# A minibinder against small, acid-soluble spore protein I

The target is small, acid-soluble spore protein I from Bacillales. Its binding site combines an N-terminal strand with a helical surface, where hydrophobic side chains are bordered by polar and charged ones.

Target sequence: MDLNLRHAIMQNVANNTKEQLEDTIEDAIQRGEEKYLPGLGVLFEAIWNHASEQQKDEMLATLEQAVKQQA

Starting binder, 85 residues: MSKKAREALIAFIGQAGEILEFGKKLGLEDVDNLKFDEDKNTMILIDSKGEEKEVDLDDDDEESRRARELRDETFRFLRILKENQ

A model of the two together, with the target as the first chain:
């Protein structure tokens, strides 16, 4: 058996609605454990690769503010 | 989705992180793929550069016990998720 970790994560969320995806992301973040970070990264990669240039610009503006506030 | 399916999805996301940590302890930079050789009863971890580490699932050391645990948990979560689609 051959298992690709990126593809397995994406296959398992393929039928999630927007609301279910939100719940999954929030739950993984709320747990706060390091082991969830790679999977959250896969989901972010999927968002980024599907986003328009305008959507990327908005996400980057939000991220810039978030990293400034953490200082 | 059911509570059981959602818990299994979250657990599988965490399992990916545990597999990555196990691969790093074996000397890999990351882990893209797992393969299971049923004839040899081994788990093979493969990084993004194609480097492979093979773990014997029949041995009685800590490495083998951890690999069996990772295998069992991964298949359990995937089975639950498949059954609750």
């Amino acid at each position: 058996m051959d298992l690709n970790l990126r593809h397995a994560i994406m296959q398992n969320v393929a039928n999630n609605t927007k609301e279910q995806l939100e719940d999954t992301i929030e739950d993984a973040i709320q747990r706060g454990e390091e082991k969830y970070l790679p999977g959250l990264g896969v989901l972010f990669e999927a968002i980024w690769n599907h986003a328009s240039e305008q959507q990327k610009d908005e996400m980057l503006a939000t991220l810039e503010q978030a990293v400034k506030q953490q200082a | 989705m059911s509570k059981k399916a959602r818990e299994a999805l979250i657990a599988f996301i965490g399992q990916a992180g545990e597999i990555l940590e196990f691969g790093k302890k074996l000397g890999l930079e990351d882990v893209d793929n797992l393969k299971f050789d049923e004839d040899k009863n081994t788990m093979i971890l493969i990084d993004s550069k194609g480097e492979e580490k093979e773990v014997d699932l029949d041995d009685d050391d800590e490495e083998s016990r951890r690999a069996r645990e990772l295998r069992d948990e991964t298949f359990r979560f995937l089975r639950i998720l498949k059954e609750n689609q």

The binder's first helix lies across the target's helices, its first strand pairs with the target's strand, and its second helix touches target Met1, Leu3 and Asn12. All structures and binding outcomes here are computed, not measured. Each round edits the best design so far, called the baseline, and is judged against it.

## Round 1: Ile13Val

Introducing Ile13Val is predicted to lower binding. In the binder's first helix, Ile13 rests against target Tyr36 and Gly39. Valine is one carbon shorter, and with it the binder cannot be placed reliably on the target. Glycine has no side chain, so reaching it may require isoleucine's extra length. Ile13 stays.

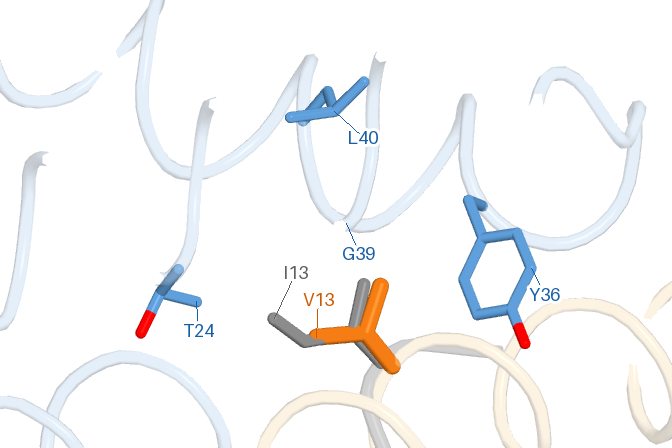
Ile13Val, with the old side chain in gray, the new one in orange, and target Thr24, Tyr36, Gly39 and Leu40 in blue. Only one of the repeated predictions is pictured each time, with dashes for its possible hydrogen bonds; the text goes by what most predictions agree on, which may be fewer bonds.

## Round 2: Ala5Arg

The prediction is that Ala5Arg greatly strengthens binding. Alanine, early in the binder's first helix, makes no lasting contact, whereas arginine reaches the backbone of target Asn12 and forms a hydrogen bond. Binder Ile10 also shifts from target Thr24 to Ala28, and binder Glu7 loses both a salt bridge to target Arg31 and an unfavorable approach to target Asp27. The new hydrogen bond plausibly anchors this end of the helix. Arg5 joins the baseline.

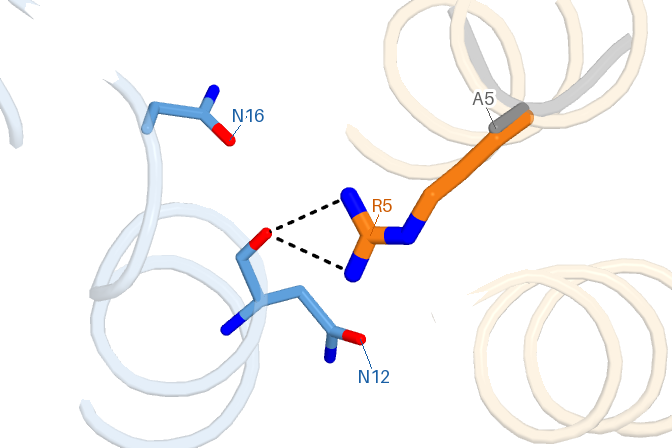
Ala5Arg beside target Asn12 and Asn16.

## Round 3: Phe75Leu

Phe75Leu gives what is expected to be a better binder. Both side chains pack against target Met1 from the binder's second helix, while contact with target Leu3 passes from binder Leu34 to binder Phe12. The smaller leucine may let this hydrophobic cluster settle more comfortably, though the contacts alone do not establish that. Leu75 is carried forward.

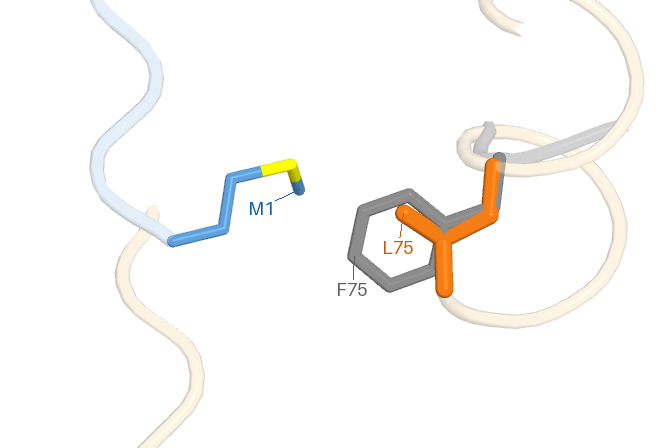
Phe75Leu next to target Met1.

## Round 4: Arg6Val

The Arg6Val variant is modelled as binding far worse. Binder Arg6, in the first helix, only grazes target Asp23 and Asp27 in this baseline. Valine packs against that Asp23, binder Met1 loses target Gln20, and binder Ile10 slips from target Ala28 back to Thr24. Losing a positive charge near two carboxylates is a likely cost, as is valine's weak preference for helices. Arg6 stays.

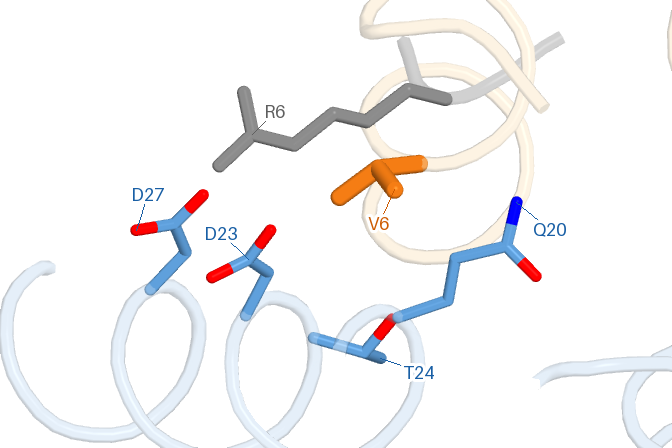
Arg6Val with target Gln20, Asp23, Thr24 and Asp27.

## Round 5: Met1His

Introducing Met1His lowers computed binding. Methionine, in the binder's N-terminal loop, lies against target Gln20, but histidine finds no stable partner. Binder Arg6 and Leu9 gain contacts with target Asp23 and Thr24, respectively, while binder Ile10 loses target Ala28. A flexible methionine may follow this surface better than a polar ring can. The edit is dropped.

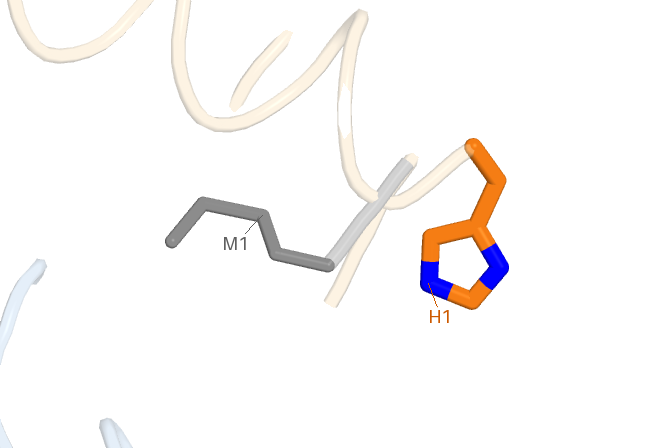
Met1His, with the old binder laid onto the new pose and no target residue near enough to draw.

## Round 6: Leu34Tyr

The expectation is that Leu34Tyr sharply weakens binding. Binder Leu34 takes part in the strand pairing through a backbone hydrogen bond with target Leu3. With tyrosine, no trustworthy arrangement of the complex emerges. Tyrosine has the same backbone groups, so the trouble presumably comes from fitting its bulky, polar-tipped ring beside the paired strands. Leu34 stays.

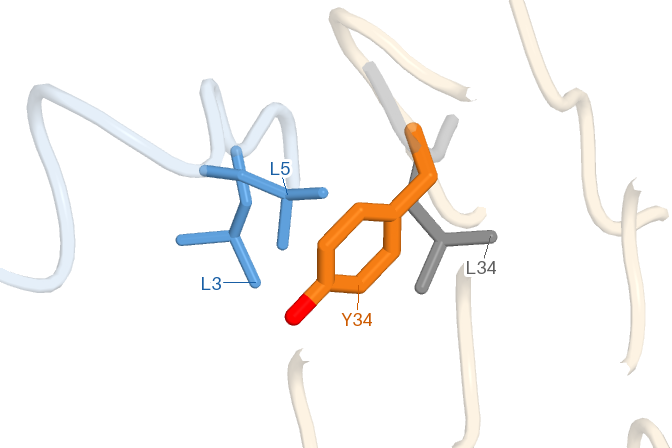
Leu34Tyr alongside target Leu3 and Leu5.

## Round 7: Ala16Tyr

Ala16Tyr yields a better predicted binder. From the binder's first helix, alanine scarcely reaches target Leu5 and Ile9. Tyrosine packs against both, and against target Pro38, Gly39 and Val42. Binder Asn33 and Leu34 also pick up target Leu3 and Leu5, respectively, as binder Phe12 leaves that Leu3. The ring appears to fill a hydrophobic hollow that alanine leaves empty. Tyr16 joins Arg5 and Leu75 in the baseline.

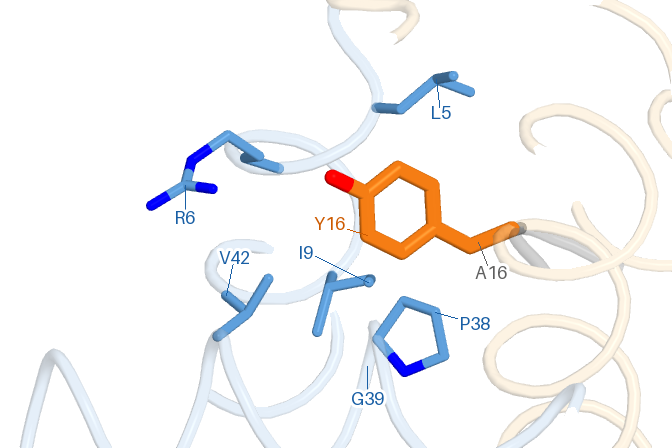
Ala16Tyr among target Leu5, Arg6, Ile9, Pro38, Gly39 and Val42.

## Round 8: Ile10Val

The Ile10Val variant is predicted to bind about as well. At this first-helix position, valine keeps isoleucine's contacts with target Asp27, Arg31 and Tyr36 and adds Thr24 and Ala28. Binder Arg6 also forms a salt bridge with target Asp27. More contacts therefore need not mean a better design, and a shortening that hurts at binder position 13 is tolerated here. The baseline keeps Ile10.

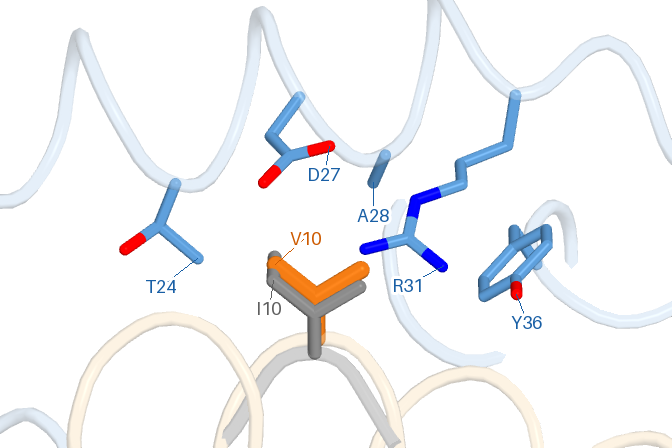
Ile10Val with target Thr24, Asp27, Ala28, Arg31 and Tyr36.

## Round 9: Glu18Asp

Introducing Glu18Asp leaves modelled binding intact. Glutamate, in the binder's first helix, both packs against target Lys35 and forms a salt bridge with it. The shorter aspartate keeps only the salt bridge, which suggests that the packing adds little. Glu18 stays.

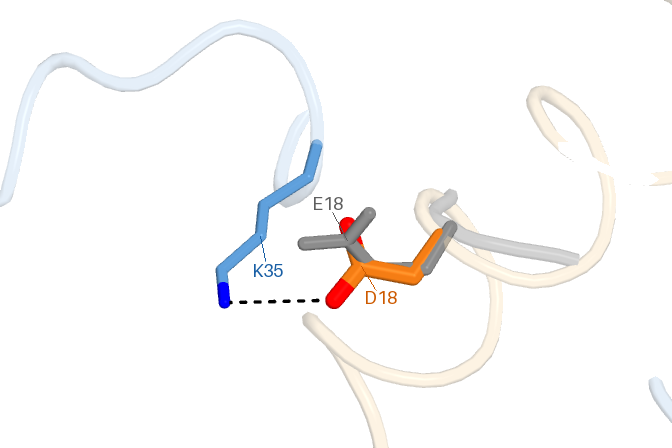
Glu18Asp near target Lys35.

## Round 10: Phe36Ile

The prediction for Phe36Ile is essentially unchanged binding. From the binder's strand, either residue packs against target Met1 and shares a backbone hydrogen bond with it. Binder Asn33 loses its hydrogen bonds to target Asp2 and Asn4 and its contact with Leu3. New packing of binder Phe12 against target Leu3, and of binder Leu34 against target Met1, may compensate. The edit is not kept.

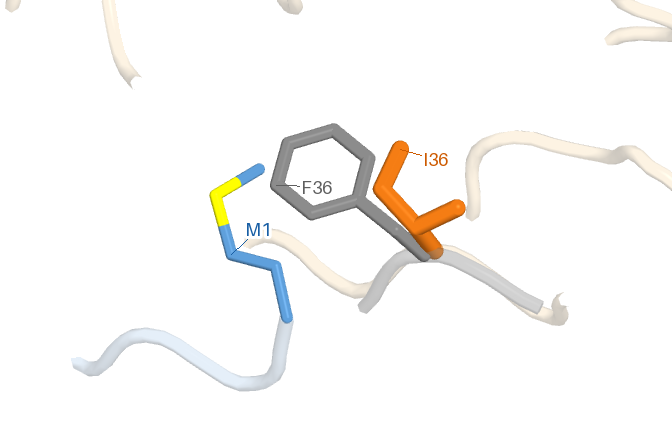
Phe36Ile beside target Met1.

## Round 11: Ala11Asn

Ala11Asn is computed to be a neutral change. Alanine at this first-helix position has no steady partner, and asparagine only brushes target Arg31. Binder Glu7 regains its salt bridge with that arginine but also approaches the like-charged target Asp27, so attraction and repulsion may cancel. Ala11 stays.

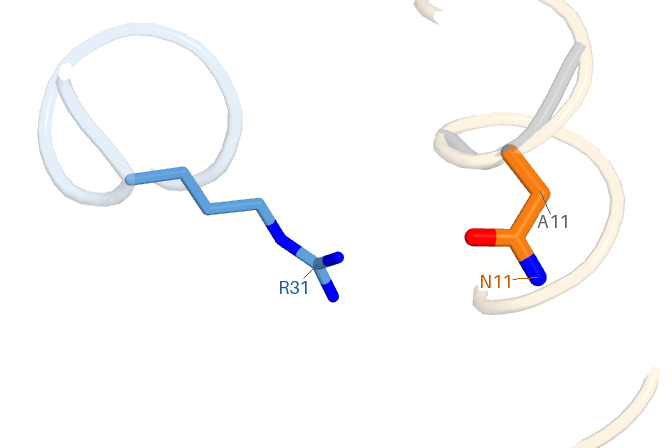
Ala11Asn near target Arg31.

## Round 12: Asp61Ser

The Asp61Ser variant is expected to bind much like the baseline. This position lies in a binder loop where neither residue holds a contact with the target, which probably explains why removing the charge matters so little. Asp61 stays.

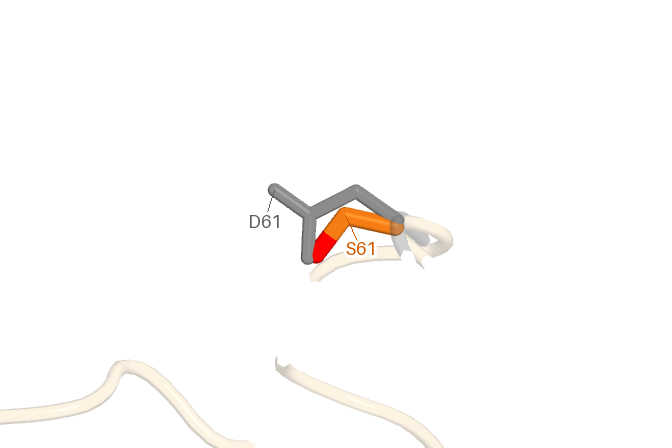
Asp61Ser, with no target residue close enough to show.

## Round 13: Phe36Val

Introducing Phe36Val is predicted to preserve binding. Even the small valine retains the backbone hydrogen bond and packing with target Met1. Along the binder's strand, Leu34 trades target Leu5 for target Met1, and Asn33 again loses its hydrogen bonds to target Asp2 and Asn4, hinting that these are dispensable. The baseline is unchanged.

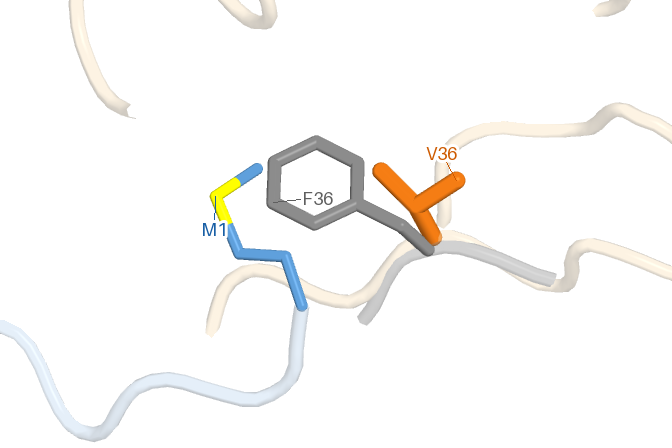
Phe36Val next to target Met1.

## Round 14: Phe36Met

The expectation is that Phe36Met leaves binding about the same. Methionine keeps both interactions with target Met1 and disturbs no other contact. Aromatic, branched and flexible side chains all serve here, so this strand position seems to need its backbone pairing more than any particular hydrophobic shape. Phe36 stays.

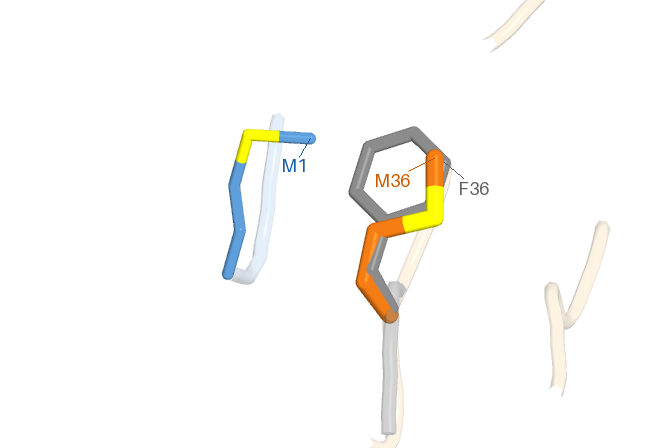
Phe36Met with target Met1.

## Round 15: Leu81Val

Leu81Val gives a far worse predicted binder. Both residues touch target Asn12 from the binder's second helix, and no other contact changes, so the contacts do not explain the loss. Valine branches close to the backbone and might strain the helix or loosen the binder's own packing. Leu81 stays.

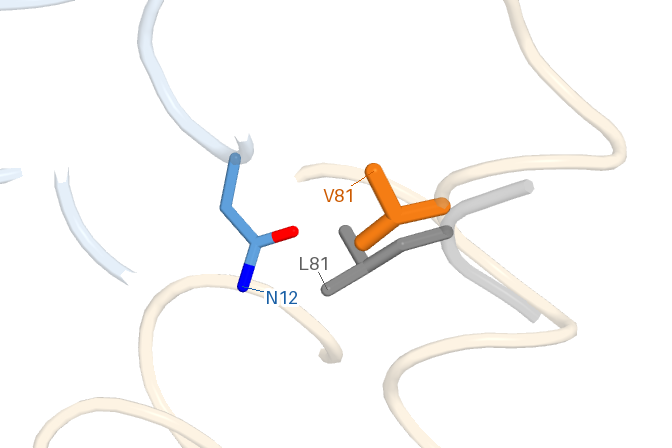
Leu81Val beside target Asn12.

## Round 16: Lys35Tyr

The Lys35Tyr variant is modelled as binding about equally well. Binder Lys35, in the paired strand, lies against target Asp2 without forming a salt bridge. Tyrosine keeps that contact and adds target Met1, suggesting that neither the charge nor the extra packing is decisive. The edit is not carried forward.

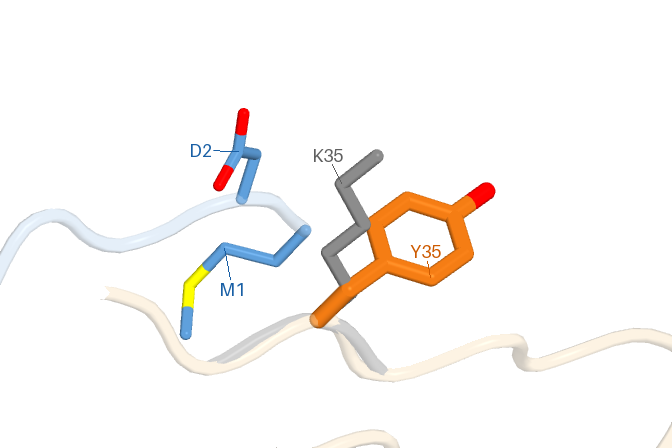
Lys35Tyr alongside target Met1 and Asp2.

## The final design and what the target wants

The best design carries Ala5Arg, Ala16Tyr and Phe75Leu, and is predicted to bind far better than the starting one, with a confidently modelled interface.

Final sequence: MSKKRREALIAFIGQYGEILEFGKKLGLEDVDNLKFDEDKNTMILIDSKGEEKEVDLDDDDEESRRARELRDETLRFLRILKENQ

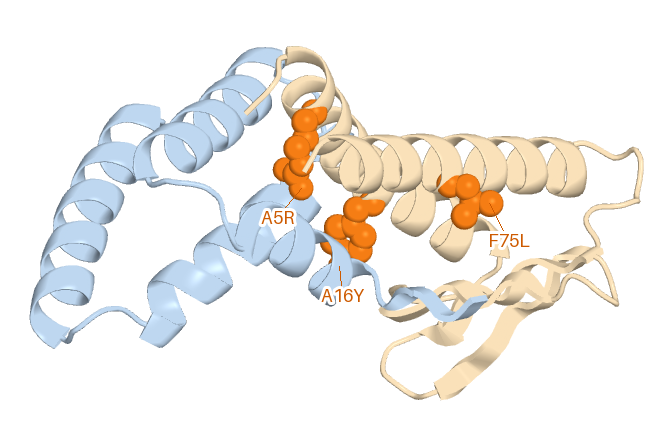
The final complex, with the target in pale blue, the binder in pale orange, and side chains that differ from the start as orange spheres.

The predictions favor a first helix that fills the target's hydrophobic surface, with a large aromatic residue at binder position 16 and isoleucine at 13. Near the binder's N-terminus they favor long side chains: methionine at 1 against target Gln20, arginine at 5 to reach the backbone of target Asn12, and arginine at 6 near target Asp23 and Asp27. They also favor backbone pairing with the target's strand through binder positions 32, 34 and 36, with leucine at 34, and leucines at 75 and 81 in the second helix.

Binder position 36 accepts several hydrophobic side chains, and positions 10, 11, 18, 35 and 61 each tolerate the one edit tried. The predictions argue against valine at binder positions 6, 13 and 81, histidine at 1, and tyrosine at 34.